The target is pyrrolidone-carboxylate peptidase from Pectobacterium atrosepticum.

Target sequence: MKTVLITAFEPFEGEAINPSWEAVKDLHQREVGGVRVVACRLSCVFDLSLDQLYRAIAEWQPEVVIAVGQAGGRADISVERVAININDARIADNRGNQPIDTPVVEKGPAAYFSTLPVKALVQALHVAGIPASVSQTAGTFVCNHVMYGLLHQLHQQGDVVRGGFVHIPYSPEQAARHPGEPSMPTPLVTAALEVMIKQLLVQQVDVAITGGALH

Starting minibinder: MSFDDYYFKNKLPSLRRLGKKIIRFGKKTGKLEEYASVVAYMMEELYEDSGLSTSQVVAEVDALK

Backbone model:
Amino acid sequence: MKTVLITAFEPFEGEAINPSWEAVKDLHQREVGGVRVVACRLSCVFDLSLDQLYRAIAEWQPEVVIAVGQAGGRADISVERVAININDARIADNRGNQPIDTPVVEKGPAAYFSTLPVKALVQALHVAGIPASVSQTAGTFVCNHVMYGLLHQLHQQGDVVRGGFVHIPYSPEQAARHPGEPSMPTPLVTAALEVMIKQLLVQQVDVAITGGALH
Amino acid sequence: MSFDDYYFKNKLPSLRRLGKKIIRFGKKTGKLEEYASVVAYMMEELYEDSGLSTSQVVAEVDALK
């Protein structure tokens, strides 16, 4: 059975939960569209998060990796297009690291682009009635760090595994403590992830049919 | 306020600030044109949604250099 690895983050900035983990945790070991989903929670810590991600990739041998993180202030599912080779942390991570103007990967390229079909994923979410958009920046904190390092690793392994990053809003429970901020219920975020996984499987079926014709 | 005015008020100023950081990092590391092209790519995505012309994108990136 093919495996999709979905990662999320531990709570940070004194929050009791991270909505990314709350949305992802119940997908662990579930079957979605004929693939097994494996969920992994990453520390919100520069470098350690990537070590954990790389170990999860090695352990589960996934065909697709989707990293999920929270972006307060956003109202929709944001499918990230690009990660940049810059750490520039405005606040400390969960272990007190605050890298300023350092590369994610020494001597790496300036950017990596998602290998997920970002526009098709957003369209599938819209068809399902779920607010979504393509985002032009994952920032310069741990989320961008993870996205860049993920894509770098997958590129070093020959770009056989597809990967990308998805930002999600606050949960309603969190937004209750941040008046005026938008939110999305956790079950809807989980449903969005299932829609995205199914969309990725449809594209793989299309590729198999086309590949037969080319051979 | 039109949708274009809302967009410039809320998205473009943030992207300019990030773009300036990216360009400065490119200068520091001797990779100015590589990082400038990333900023241009980010702004071109806004062009499809916001109505920025190609010449406006070039001007925005050049101003950050």

Every structure and binding outcome here comes from prediction rather than measurement.

## Design 1: K31Y and Y35H

Predicted affinity after K31Y and Y35H stands far below that of the parent, the starting minibinder. In the parent's second helix, Lys31 hydrogen-bonds to the backbone of target Gly108, and Tyr35 rests against target Ile86 and Ala110. The variant cannot be placed reliably on the target, and either substitution could be responsible.

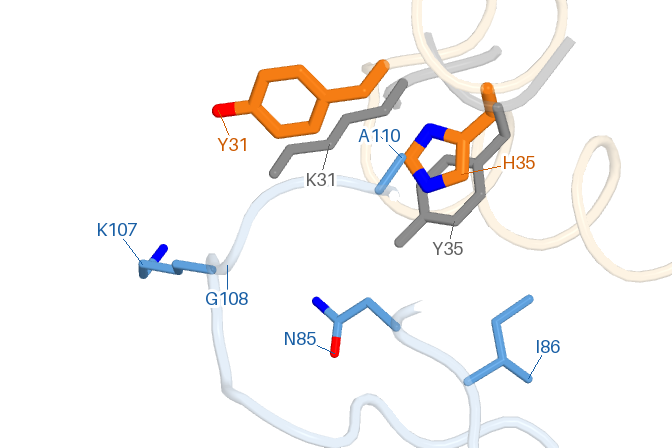
Y35H and K31Y, with old side chains gray, new ones orange, and target residues including Ile86, Gly108 and Ala110 blue. In every panel, a dashed line is a polar contact in that particular model; a bond that most other predictions lack is treated as absent in the text.

## Design 2: I22Y and K28H

If I22Y and K28H were made, binding would probably be about the same. In the binder's first helix, Tyr22 meets target Ile84 and Ile86 as isoleucine did, suggesting room for a larger side chain. Binder His28 gives up only a marginal contact with target Asp101. The parent stays.

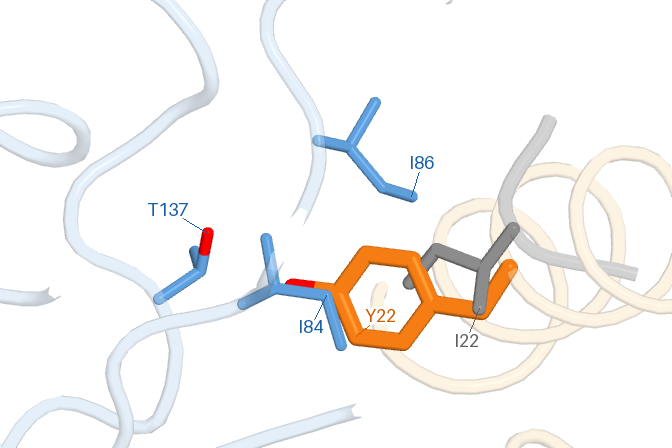
I22Y beside target Ile84, Ile86 and Thr137.

## Design 3: F3D and Y35F

F3D and Y35F make predicted binding slightly weaker. Binder Phe35 keeps tyrosine's packing partners, and Asp3, in the opening loop, gains a salt bridge to target Arg74. However, the binder shifts and its Glu48 loses a salt bridge to target Lys119, which may offset that gain.

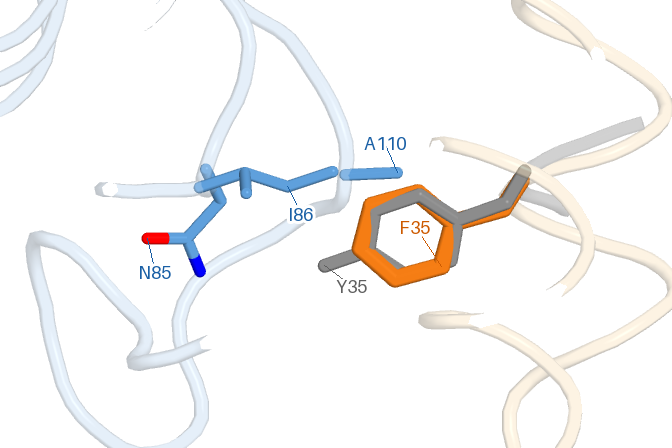
Y35F beside target Asn85, Ile86 and Ala110.

## Design 4: F25R, Y35L and E45Q

When it comes to F25R, Y35L and E45Q, modelled binding gets far worse. The parent's Phe25 lies against target Ile86, Asp101, Thr102 and Pro103, and its Tyr35 also covers Ile86. Removing both rings may undo this patch, though there is no trustworthy bound structure to confirm it.

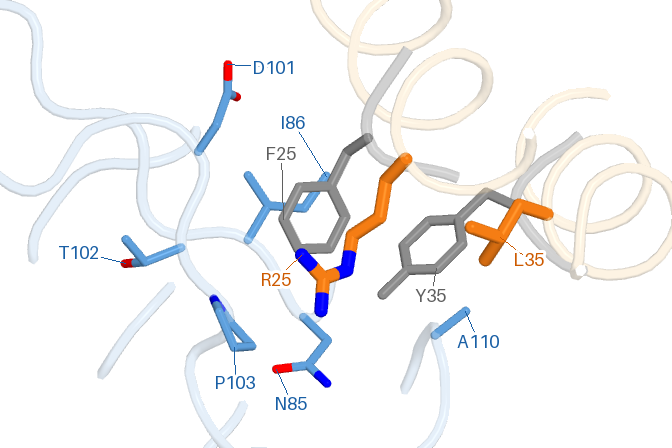
F25R and Y35L with target Ile86, Asp101, Pro103 and Ala110.

## Design 5: I22Y, Y41V and M42Y

Computed affinity after I22Y, Y41V and M42Y is roughly level with the parent's. Binder Tyr22 again fits against target Ile84 and Ile86. In the binder's second helix, Val41 keeps target Phe113 but loses target Arg81, while Tyr42 contacts target Gln136 instead of Val82. The exchange seems tolerated, but is not carried forward.

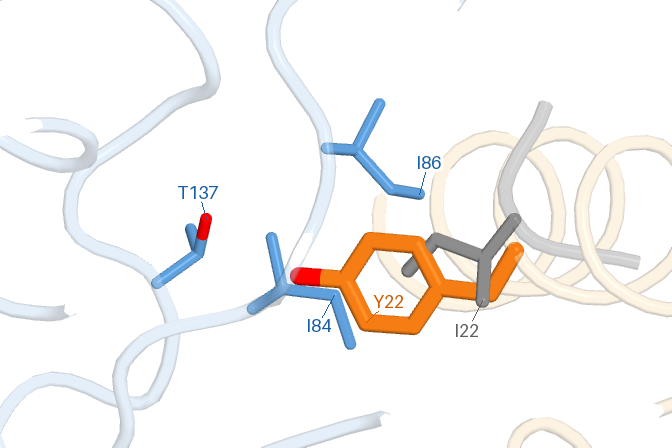
I22Y with target Ile84, Ile86 and Thr137.

## Design 6: K28E and D49N

With K28E and D49N, binding would probably be little changed. Binder Glu28 puts a negative charge near target Asp101, but binder Arg24 gains a salt bridge to that aspartate, perhaps compensating. Binder Asn49 loses only a faint contact with target Gln136. The parent stays.

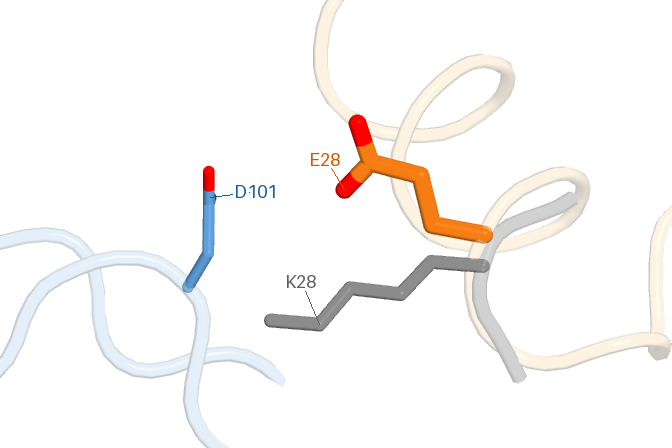
K28E beside target Asp101.

## Design 7: F25H and E45Q

F25H and E45Q make predicted binding stronger, and this design becomes the parent. Binder His25 keeps a ring against target Ile86 and adds a hydrogen bond to target Asp101, which seems to suit a partly greasy, partly polar site. Binder Gln45 leans on and hydrogen-bonds to target Arg81, which glutamate only grazed. The binder also shifts, letting its Asp49 reach target Arg81 and Gln136. Neither substitution can take the credit alone.

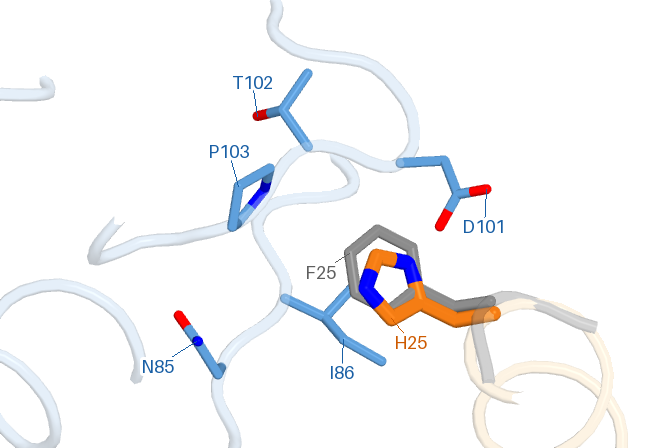
F25H among target Ile86, Asp101, Thr102 and Pro103.

## Design 8: S2D, F3D, E48K and D49E

With S2D, F3D, E48K and D49E, modelled binding gets far better, and all four carry forward. Binder Glu49 keeps the salt bridge to target Arg81 and the hydrogen bond to target Gln136, trading a bridge to target Lys119 for packing against target Val134. Its extra length may help, but the whole binder moves too, bringing its Leu15 onto target Thr137. Binder Asp2, Asp3 and Lys48 make no lasting contacts here, so their share is unclear.

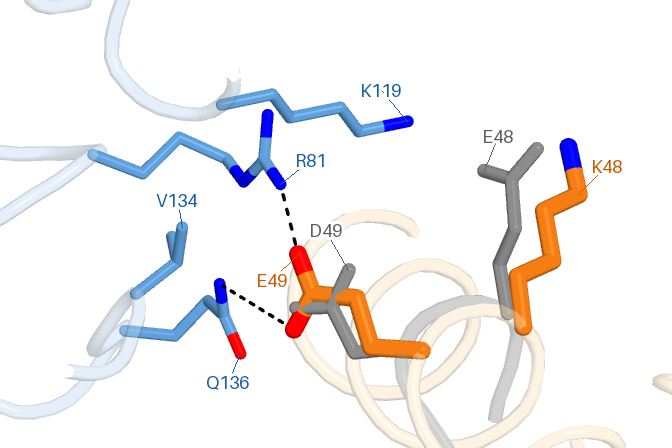
D49E and E48K near target Arg81, Lys119, Val134 and Gln136.

## Design 9: I22M, A40R and L46F

Expected affinity after I22M, A40R and L46F stands slightly above the parent's, making this the new parent. The substituted residues explain little: binder Met22 keeps target Ile84 but loses Ile86, while binder Arg40 and Phe46 have little or no contact. The gain may come from a shift that sets binder Phe8 against target Arg74 and pairs binder Lys9 with target Glu181.

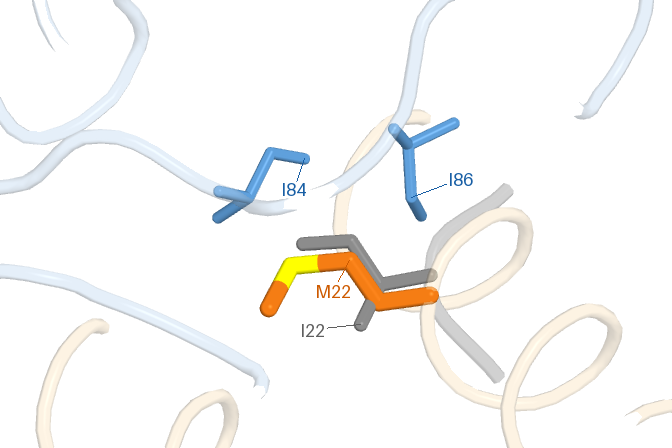
I22M beside target Ile84 and Ile86.

## Design 10: Y6H and E49Y

If Y6H and E49Y were made, binding would probably be compromised. Binder His6 finds new packing with target Arg90, Ile91 and Phe141, but neutral binder Tyr49 offers target Arg81 a hydrogen bond in place of a salt bridge. Binder Leu15 and Leu18 also lose target Thr137 and Ile84, respectively. These losses may outweigh the new loop contacts.

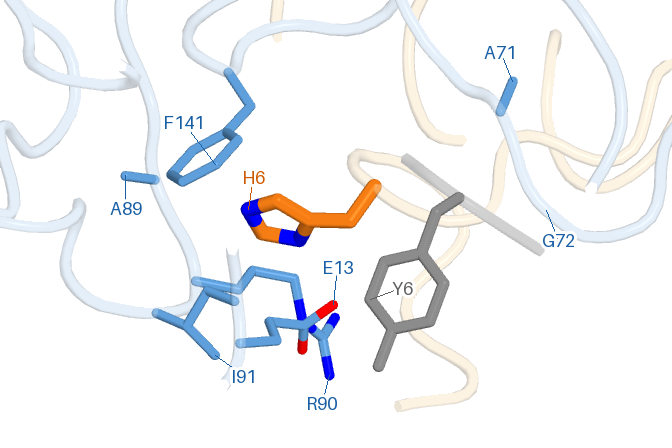
Y6H near target Arg90, Ile91 and Phe141.

## Design 11: D2S, M22I and E49D

D2S, M22I and E49D, which restore three starting residues, make predicted binding weaker. Binder Ser2 finds other partners but lacks the salt bridge that the parent's Asp2 now forms with target Arg90. The shorter binder Asp49 keeps its polar contacts but misses target Val134. Although binder Ile22 regains target Ile86, the same two leucine contacts disappear as in design 10. Any of these losses could matter.

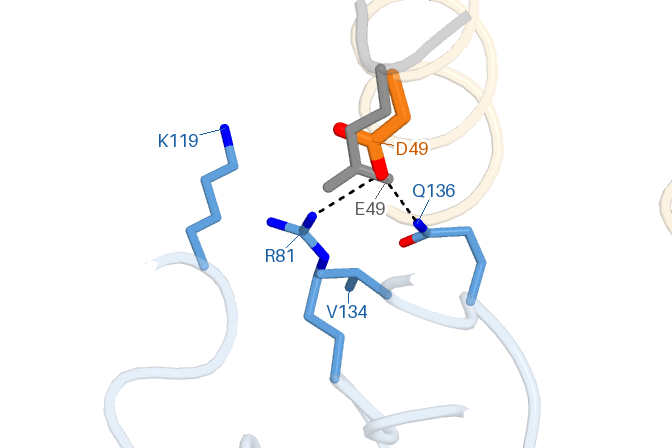
E49D with target Arg81, Lys119, Val134 and Gln136.

## Design 12: F8A, Q45E and F46Y

As for F8A, Q45E and F46Y, computed binding gets worse. The parent's Phe8 sits against target Arg74 and Thr137 and shares a backbone hydrogen bond with target Gly72. Alanine merely brushes that arginine, plausibly costing the loop an anchor, and both leucine contacts are again lost. Binder Glu45 does gain a salt bridge to target Arg81, while binder Tyr46 remains peripheral.

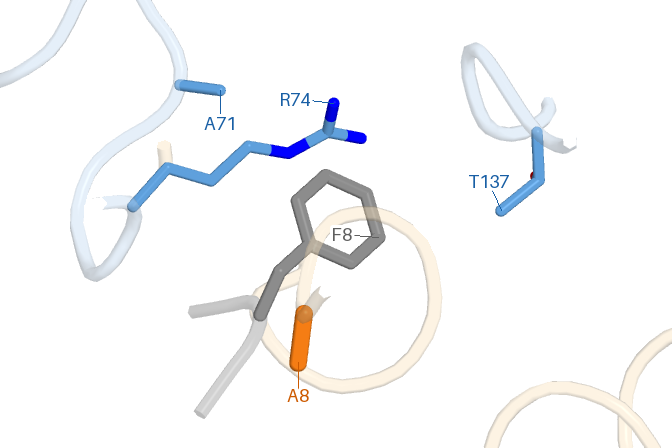
F8A near target Ala71, Arg74 and Thr137.

## Design 13: D2S, V39Y and Q45E

Predicted affinity after D2S, V39Y and Q45E stands about level with the parent's. Binder Ser2 leaves target Arg90 for Phe12 and Glu13, and binder Tyr39 makes no stable contact. Binder Glu45 forms a salt bridge with target Arg81, possibly balancing the one lost in the loop. The parent stays.

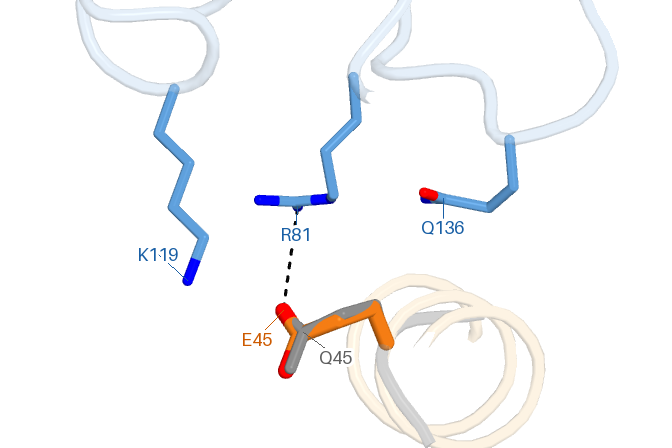
Q45E near target Arg81, Lys119 and Gln136.

## Design 14: L18H, K21M and M22V

If L18H, K21M and M22V were made, binding would probably suffer. In the binder's first helix, polar His18 loses target Ile84, and the smaller Val22 hardly reaches it. Binder Met21 touches target Ile86 and Thr140 but cannot reproduce lysine's salt bridge to target Asp88 or its hydrogen bond to that threonine. Both hydrophobic and polar losses may contribute.

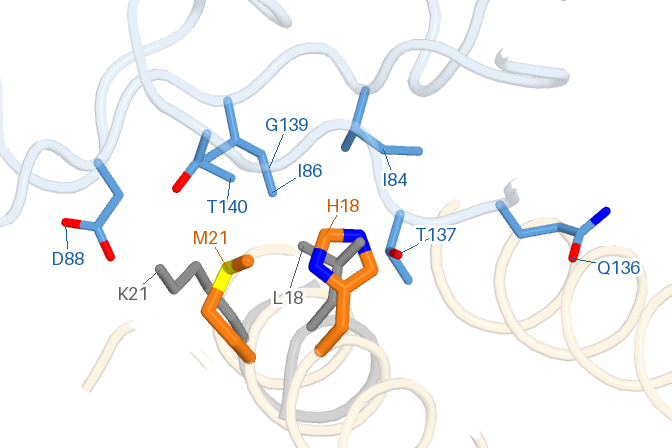
L18H and K21M near target Ile84, Asp88, Thr137 and Thr140.

## The best design

Design 9 is the best overall, with predicted binding far stronger than the start's. It carries S2D, F3D, I22M, F25H, A40R, E45Q, L46F, E48K and D49E.

Final sequence: MDDDDYYFKNKLPSLRRLGKKMIRHGKKTGKLEEYASVVRYMMEQFYKESGLSTSQVVAEVDALK

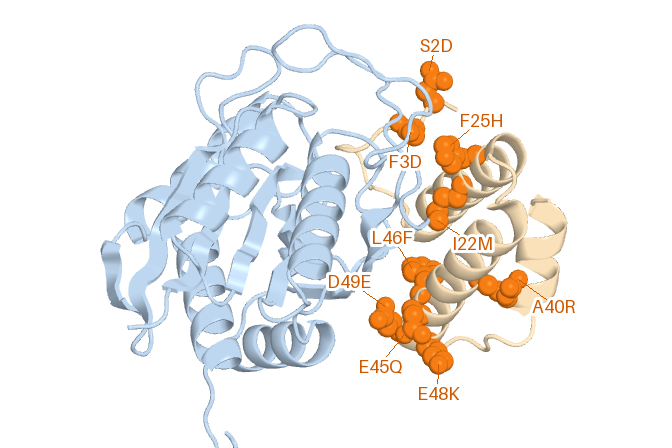
The final complex, with the target pale blue, the binder pale orange and side chains that differ from the start as orange spheres.

## What this target wants

Along the binder's first helix, the predictions favor hydrophobic side chains at 15, 18 and 22 to cover target Thr137 and Ile84. Beside them, they favor a lysine at 21 for target Asp88 and a ring at 25, where histidine can serve both target Ile86 and Asp101.

On the second helix, the favored designs keep Lys31 and Glu34 bonded to the target's backbone and an aromatic residue at 35 over target Ile86 and Ala110. Glutamine or glutamate appears acceptable at binder position 45. At 49, glutamate offers both the charge for target Arg81 and the reach for target Val134. In the binder's loop, the best model pairs Asp2 with target Arg90, Phe8 with target Arg74, and Lys9 with target Glu181.

The predictions argue against removing the rings at binder positions 25 and 35 together, replacing Lys31 and Tyr35 together, shrinking Phe8, or gaining contacts near the N-terminus at the expense of the first helix's packing. Because the substitutions come in groups, each single-position preference remains an inference.